# A minibinder interface with a nucleotidyltransferase domain

The target is a polymerase beta nucleotidyltransferase domain-containing protein from Bacteroidota.

Target sequence: MQPDLNKLLDLEKLIPLLENHQVNKAYLFGSILNENFDSNTSDFDFLVEIDEADPLVKGELLISLWDKLESLTNRKVDLLTPESLTNPILKKSIDANKMKIYDRSGAEVFD

Starting binder: MSEEELLRKIEELEELEPEGEEFARRLERRYGAEYGRRYLERFRRNQAMHRRYYERDLERVRA

Computed backbone of the complex, before any changes:
């Protein structure tokens, strides 16, 4: 794995945060997954699935999660959901280069 | 994707702005002004990301 995500993300805090926001699956994408990622300055890009049917409740969960992810990482965070991912070019790029970091059903974070 | 289709997709992104603004107002009414403001900020960041990917492909098609 390049870089070492266990050193970049505090897993003991990340997993409960995702659980507390009804996250079913979460992925990293973007620059964090390439060899030129700067562990001190690069932004984090997340794609998350939130298991909530009410769009307003889901919206509240998304904003709360976004704020807490920026606090946890001390960085800017871009937070996408599958339903907001309407650009097929962007979707294809993310699908080809994303890394799953959380799966509620599988209990594995990564590796 | 053709140049014409890419330009149409960029126009479609602009057409979503009123929908994002309306959802932000719904969040504001239910959860308070900070949630509405933060949602709109996130919405616009996502729109900008989508636009950049269409524009990059537009450059490739025109080259």
């Amino acid at each position: 794995m390049q870089p070492d995500l266990n050193k970049l993300l505090d897993l003991e805090k990340l997993i409960p945060l995702l659980e507390n926001h009804q996250v079913n699956k979460a992925y990293l994408f973007g620059s964090i997954l390439n060899e030129n990622f700067d562990s001190n300055t690069s932004d984090f890009d997340f794609l998350v699935e939130i298991d909530e049917a009410d769009p307003l409740v889901k919206g509240e969960l998304l904003i709360s999660l976004w704020d807490k992810l920026e606090s946890l990482t001390n960085r800017k965070v871009d937070l996408l959901t599958p339903e907001s991912l309407t650009n097929p070019i962007l979707k294809k790029s993310i699908d080809a280069n994303k890394m799953k970091i959380y799966d509620r059903s599988g209990a594995e974070v990564f590796d | 994707m053709s140049e014409e289709e890419l330009l149409r997709k960029i126009e479609e992104l602009e057409e979503l702005e009123p929908e994002g603004e309306e959802f932000a107002r719904r969040l504001e009414r239910r959860y308070g002004a900070e949630y509405g403001r933060r949602y709109l900020e996130r919405f616009r960041r996502n729109q900008a990301m989508h636009r950049r990917y269409y524009e990059r492909d537009l450059e490739r098609v025109r080259a």

All structures and mutation effects here are computed, not measured.

## The patch around target I89 and L90

The first mutant combines M49→F and Y53→E in binder helix 2. M49 rests against target D78 and L90, and Y53 covers target I89 and L90. Predicted affinity falls sharply, and the starting design remains the current lead. The mutant cannot be placed reliably, so contacts offer no explanation. A bulkier ring and a charge beside hydrophobic residues are both possible causes.

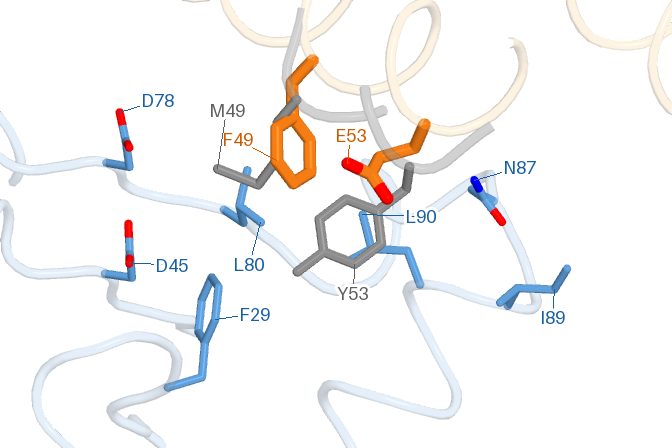
M49→F and Y53→E near target D78, L80, I89 and L90, with old side chains in gray, new ones in orange and target residues in blue. Each close-up shows one of several predicted models, with close polar atoms joined by dashes; the description keeps to bonds found in a majority of the models.

Y53→Q alone replaces the ring over target I89 and L90 with a neutral amide. The mutation is predicted to be very harmful. Again no dependable binding geometry emerges. The starting design seems to rely on this tyrosine, perhaps to cover the hydrophobic patch.

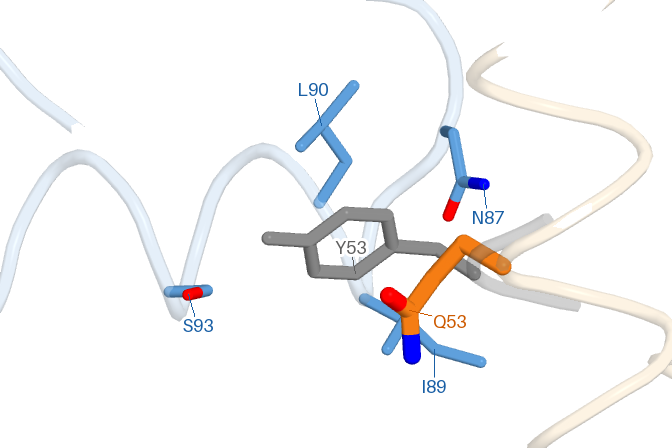
Y53→Q, superimposed on the earlier pose, beside target N87, I89, L90 and S93.

## The target helix from P55 to E70, and the rim

Binder R38 lies against target I63 and W66 and forms salt bridges with target D67 and E70. With R38→I, predicted affinity falls. The mutant's placement is uncertain, but isoleucine cannot pair with acids, which may explain the cost.

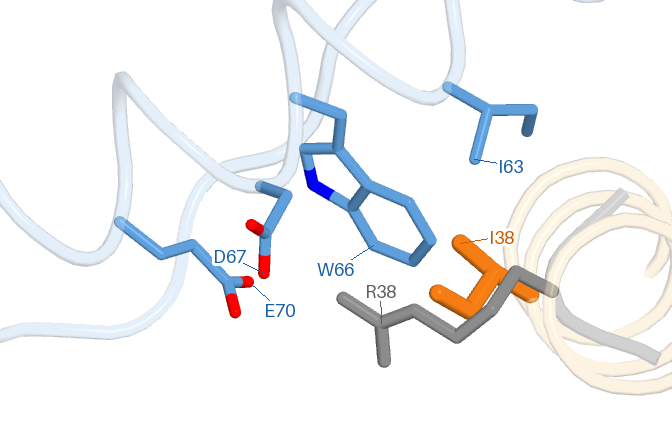
R38→I with target I63, W66, D67 and E70.

Next come R26→H and Y39→R, at positions that touch target L56 and I63, respectively. The pair is predicted to be harmful. The binder sits differently: H26 has no stable contact, while R39 meets target W66 and L80 and pairs with target D78. A new salt bridge need not help when the whole arrangement shifts.

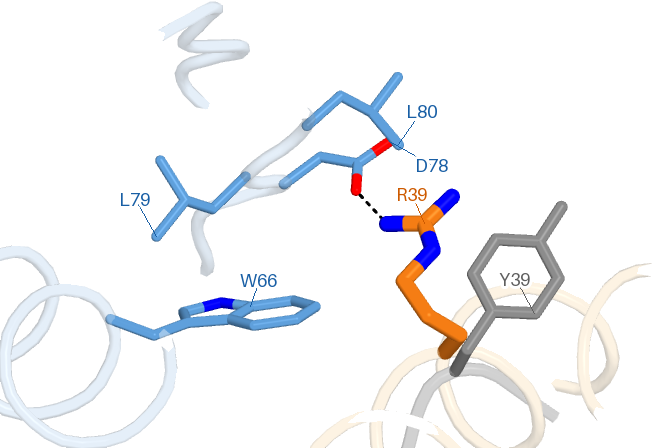
Y39→R near target W66, D78 and L80, with the earlier binder superimposed on the new pose.

R42→A trims a side chain that leans on target W66 and hydrogen bonds to the backbone of target L79. Predicted affinity drops. Alanine still touches W66 but loses the hydrogen bond, suggesting that this site favors a longer side chain with a donor group.

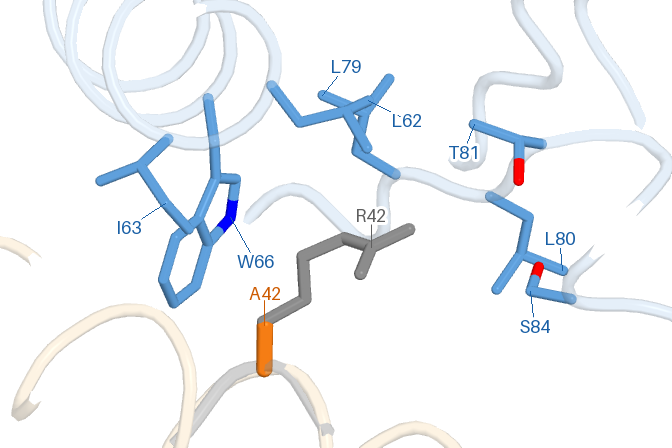
R42→A among target L62, I63, W66, L79 and S84.

Y31→R and E41→N alter a tyrosine lying on target L56 and E60 and a glutamate lying on target W66. Together they lower predicted affinity. Binder R31 and R30 now both pair with target E60, while N41 has no lasting contact. The new charge pairs apparently do not repay the losses, which include the bridge from binder R30 to target D54 and the hydrogen bond from binder Y35 to target E60.

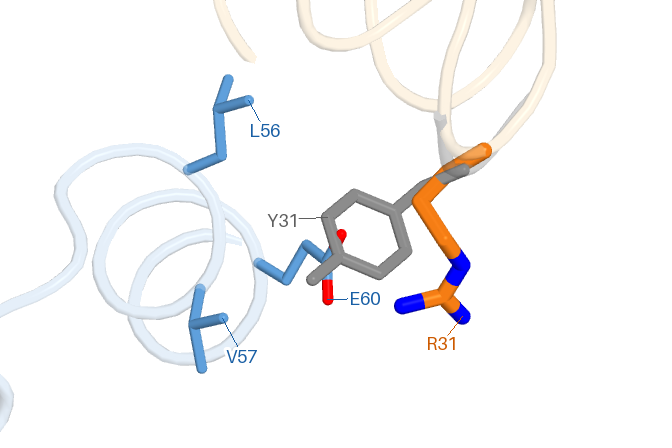
Y31→R beside target L56, V57 and E60.

L6→F enlarges a helix 1 residue that only grazes target I89. It is predicted to be harmless, without a clear benefit, and is not kept. The ring does settle against I89, but this extra contact seems to add little.

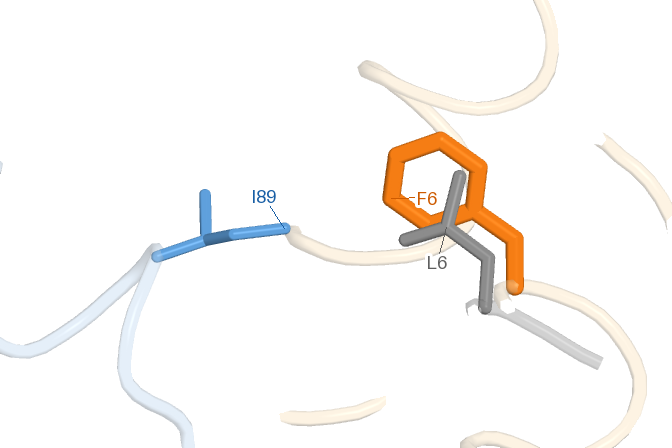
L6→F next to target I89.

L27→F and R30→N also lie in helix 1. L27 fits against target L56 and G59, while R30 touches target L56 and pairs with target D54. Predicted affinity falls steeply, and the mutant has no trustworthy placement. Crowding by the ring or loss of the salt bridge could be responsible.

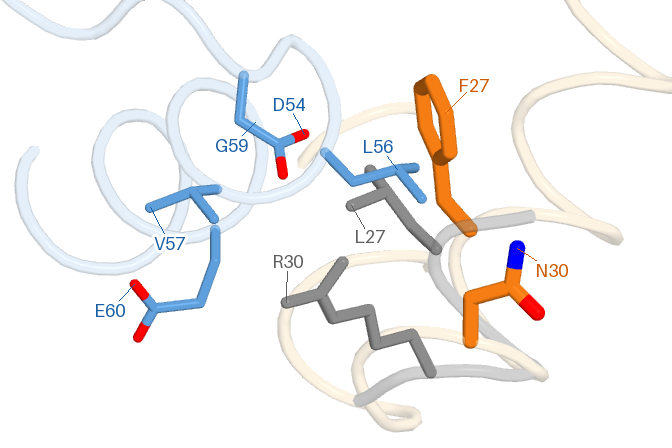
L27→F and R30→N, superimposed on the earlier pose, near target D54, L56, G59 and E60.

## Target W66 and the segment from S84 to I89

R42→W puts an indole in place of the arginine that contacts target W66 and the backbone of target L79. Predicted affinity rises, and this mutant becomes the current lead. W42 keeps both interactions and also reaches target L62, I63 and S84. Tryptophan probably suits the site because it combines a hydrogen bond donor, which the alanine side chain lacks, with a broader nonpolar face than arginine offers.

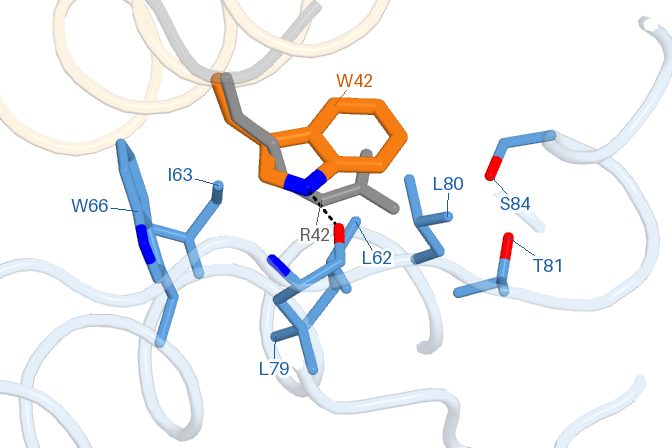
R42→W among target L62, I63, W66, L79 and S84.

On that background come H50→Q and D57→E. H50 hydrogen bonds to the backbone of target S84 and T86, makes a backbone hydrogen bond with target N87, and touches target N87 and L90. Binder D57 touches target I89. The pair is predicted to be helpful, and both mutations join W42 in the current lead. Q50 gives up the L90 contact but keeps those hydrogen bonds, adding others to the T86 side chain and N87 backbone, while E57 still touches I89. The flexible amide may suit this loop, but neither mutation is tested alone.

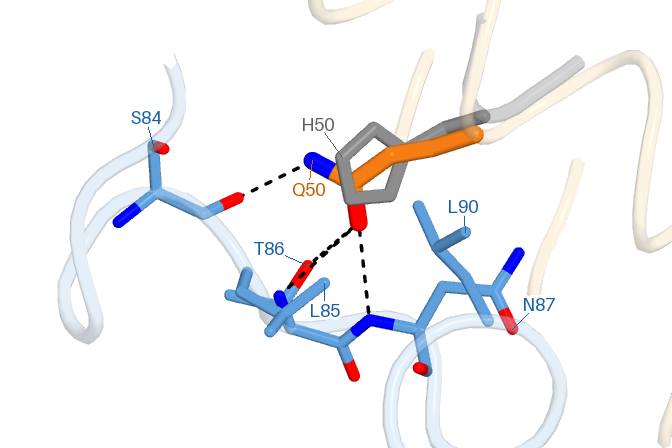
H50→Q beside target S84, L85, T86, N87 and L90.

E11→R changes a helix 1 residue with no regular target partner, and Q50→N shortens the amide bonded to target S84, T86 and N87. Predicted affinity hardly moves, so the current lead stands. R11 also finds no partner, and N50 retains only its contact and backbone hydrogen bond with N87. Unless R11 compensates, the fuller network of glutamine matters less than it appears to.

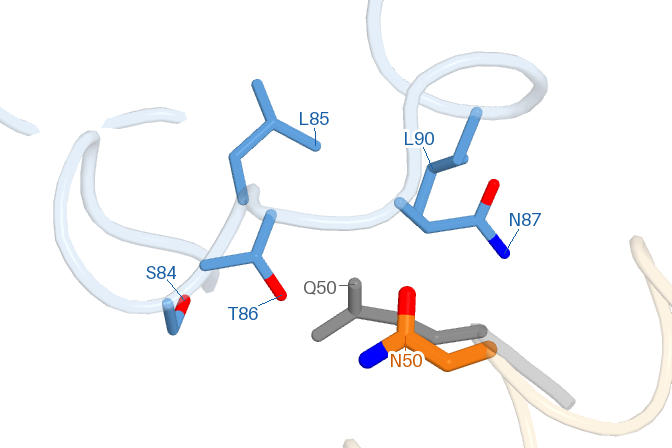
Q50→N beside target S84, T86 and N87.

M1→F changes the binder's first residue, which just brushes target P88 and I89. The mutation is predicted to be harmful. Phenylalanine makes fuller contact with both residues, so the contacts do not explain the loss.

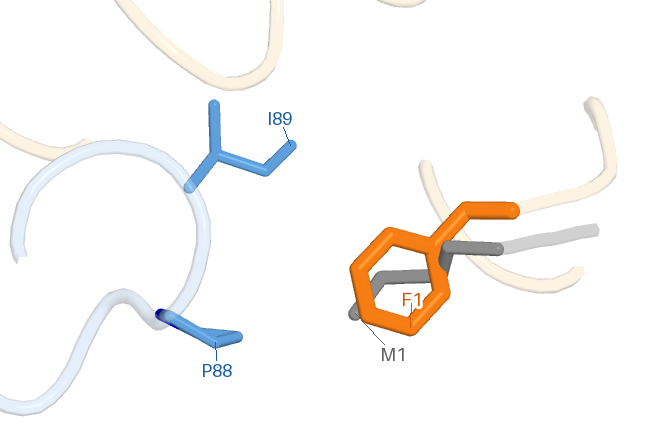
M1→F near target P88 and I89.

## The flanks near target E60 and I89

L27→Y replaces the leucine seated on target L56 and G59. A large fall in predicted affinity follows. Y27 leaves L56 and lies across target G59, E60 and I63. Binder N46 gains a hydrogen bond to the target L79 backbone, but binder R30, Y31 and R38 lose their respective interactions with target D54, L56 and I63. Glycine lets a neighboring helix approach closely, so a ring here may be too bulky, as the mutant containing L27→F also suggests.

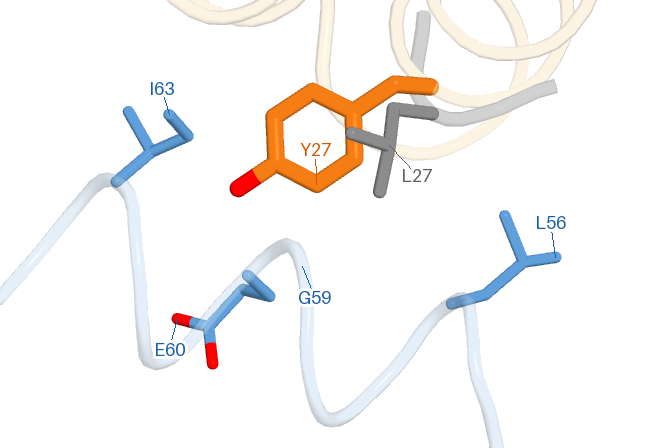
L27→Y with target L56, G59, E60 and I63.

Y31→K and Y53→D replace the ring on target L56 and E60 and the ring on target I89 and L90. The combination is predicted to be harmless, though it is not carried forward. K31 forms a salt bridge with target E60, and D53 hydrogen bonds to target N87 while touching L90. Binder L27 shifts from target L56 to E60, and binder R30 and Y35 lose their bonds to target D54 and E60. The new polar contacts may offset the losses, or the current lead may depend less on Y53 than the starting design does.

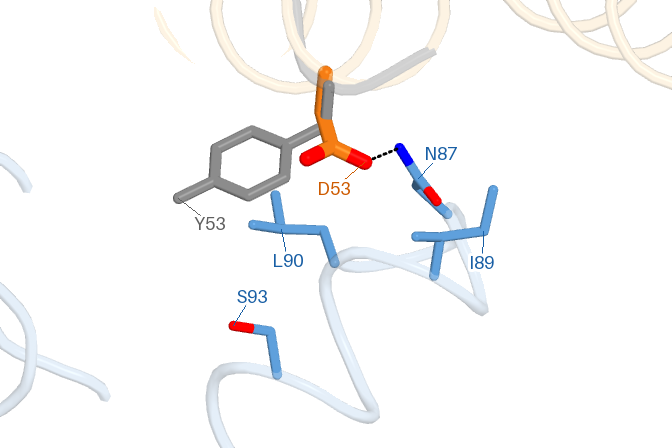
Y53→D beside target N87, I89, L90 and S93.

Y35→F removes a hydroxyl bonded to target E60, while R38→F removes the charge paired with target D67 and E70. Predicted affinity falls. F35 still lies on target E60 and I63, but F38 touches only I63. Farther along, binder W42 and N46 lose interactions with target S84, and Q50 loses its bond to the target T86 backbone. As with R38→I, a nonpolar side chain seems a poor match for these acids, although Y35→F may share the blame.

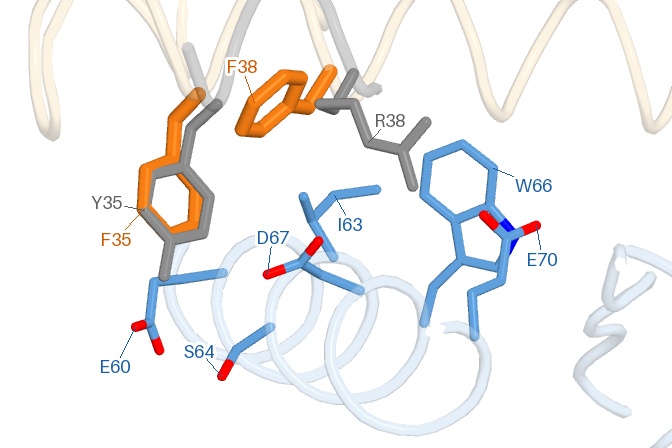
Y35→F and R38→F along target E60, I63, W66, D67 and E70.

Y31→Q changes only the tyrosine over target L56 and E60. This is predicted to be harmful. Q31 hydrogen bonds to E60 but no longer reaches L56, and binder R30 and Y35 again lose their bonds to target D54 and E60. The ring probably helps to position its neighbors as well as covering L56.

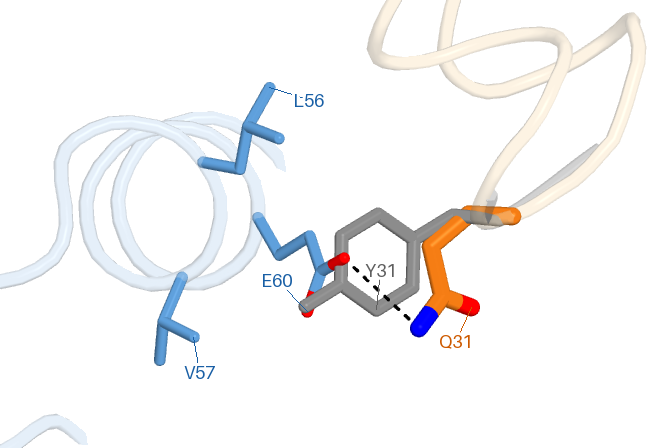
Y31→Q beside target L56, V57 and E60.

F23→A and Y31→I remove a ring resting on target P55 and L56 along with the one on target L56 and E60. The result is lower predicted affinity. A23 makes no consistent contact, I31 touches only E60, and the same bonds from binder R30 and Y35 disappear. Reduced cover of P55 and L56 is a plausible contributor.

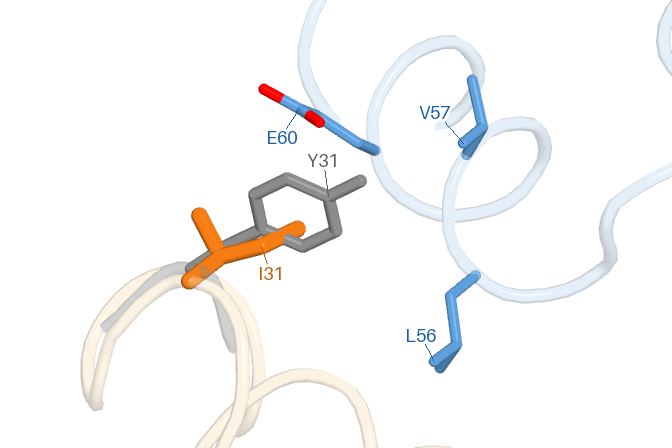
Y31→I beside target L56, V57 and E60.

R56→E reverses the charge of a binder residue that has no persistent contact with the target. Predicted affinity is essentially unchanged, and the mutation is not kept. E56 stays clear of the target too. Binder R30 loses its contacts with target D54 and L56, which suggests that they are dispensable by themselves.

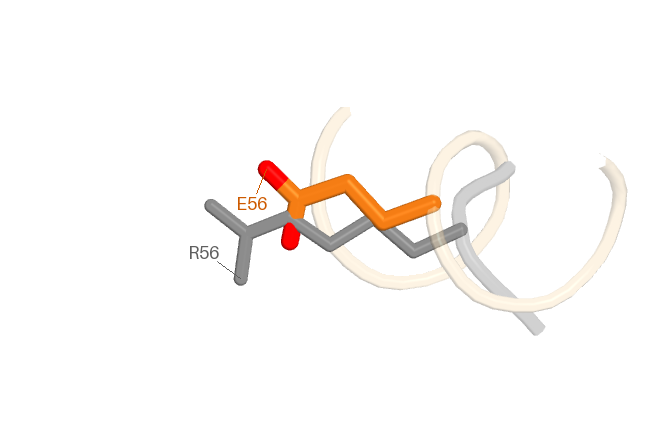
R56→E on the binder, with no target residue close enough to draw.

F23→M and E41→W change the ring on target P55 and L56 and the glutamate on target W66. This mutant is predicted to be harmful. M23 only skims P55 and L56, while W41 touches W66 without gaining other partners. Looser packing at position 23 may be the cost, but the two effects cannot be separated.

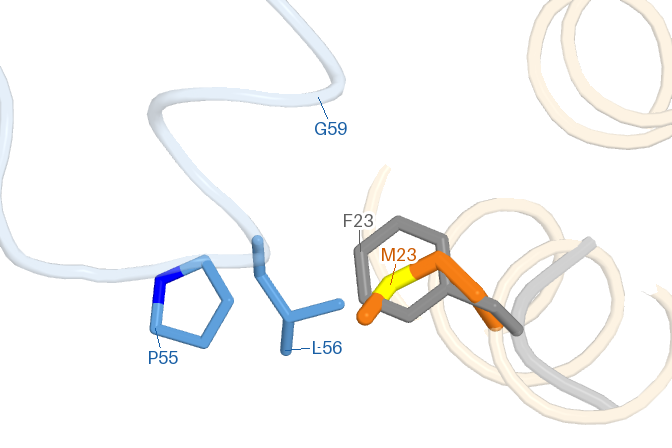
F23→M near target P55, L56 and G59.

## The interface as a whole

The best design carries R42→W, H50→Q and D57→E, and its predicted affinity is far above that of the starting binder. Its interface is modelled with confidence.

Final binder: MSEEELLRKIEELEELEPEGEEFARRLERRYGAEYGRRYLEWFRRNQAMQRRYYERELERVRA

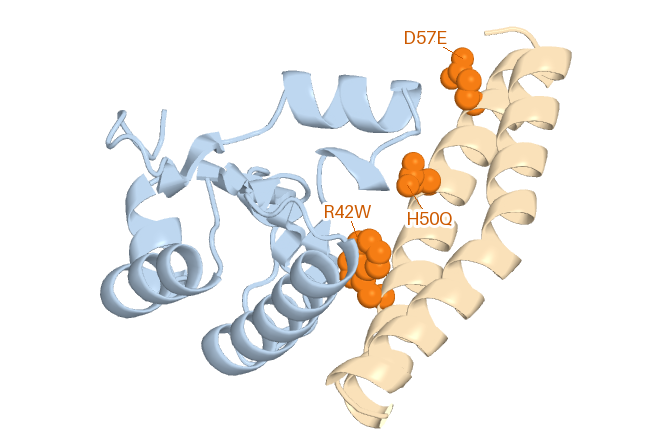
The final complex, with the target in pale blue, the binder in pale orange and the side chains that differ from the start as orange spheres.

At the center, the predictions favor tryptophan at binder position 42, lying against target L62, I63 and W66 while bonding to the L79 backbone. This is the only gain traced to a single mutation. Nearby they favor binder R38 opposite target D67 and E70, with Y35 bonding to target E60. Both mutants with a nonpolar residue at position 38 lose predicted affinity.

Over target P55, L56 and G59, the favored arrangement is a compact binder L27 between aromatic F23 and Y31. Rings at position 27 are best avoided. Every replacement of Y31 gives up its L56 contact, and only lysine, accompanied by Y53→D, breaks even.

Along target S84 to N87, the predictions favor a hydrogen bonding residue at binder position 50, with glutamine or asparagine both accommodated alongside E57. Binder M49, Y53 and Y54 cover the neighboring nonpolar surface, including target I89 and L90. Tyrosine is the safer choice at position 53, although aspartate is tolerated in one combination. Added rings at binder positions 1 and 6 bring no predicted gain, even though they make more contact.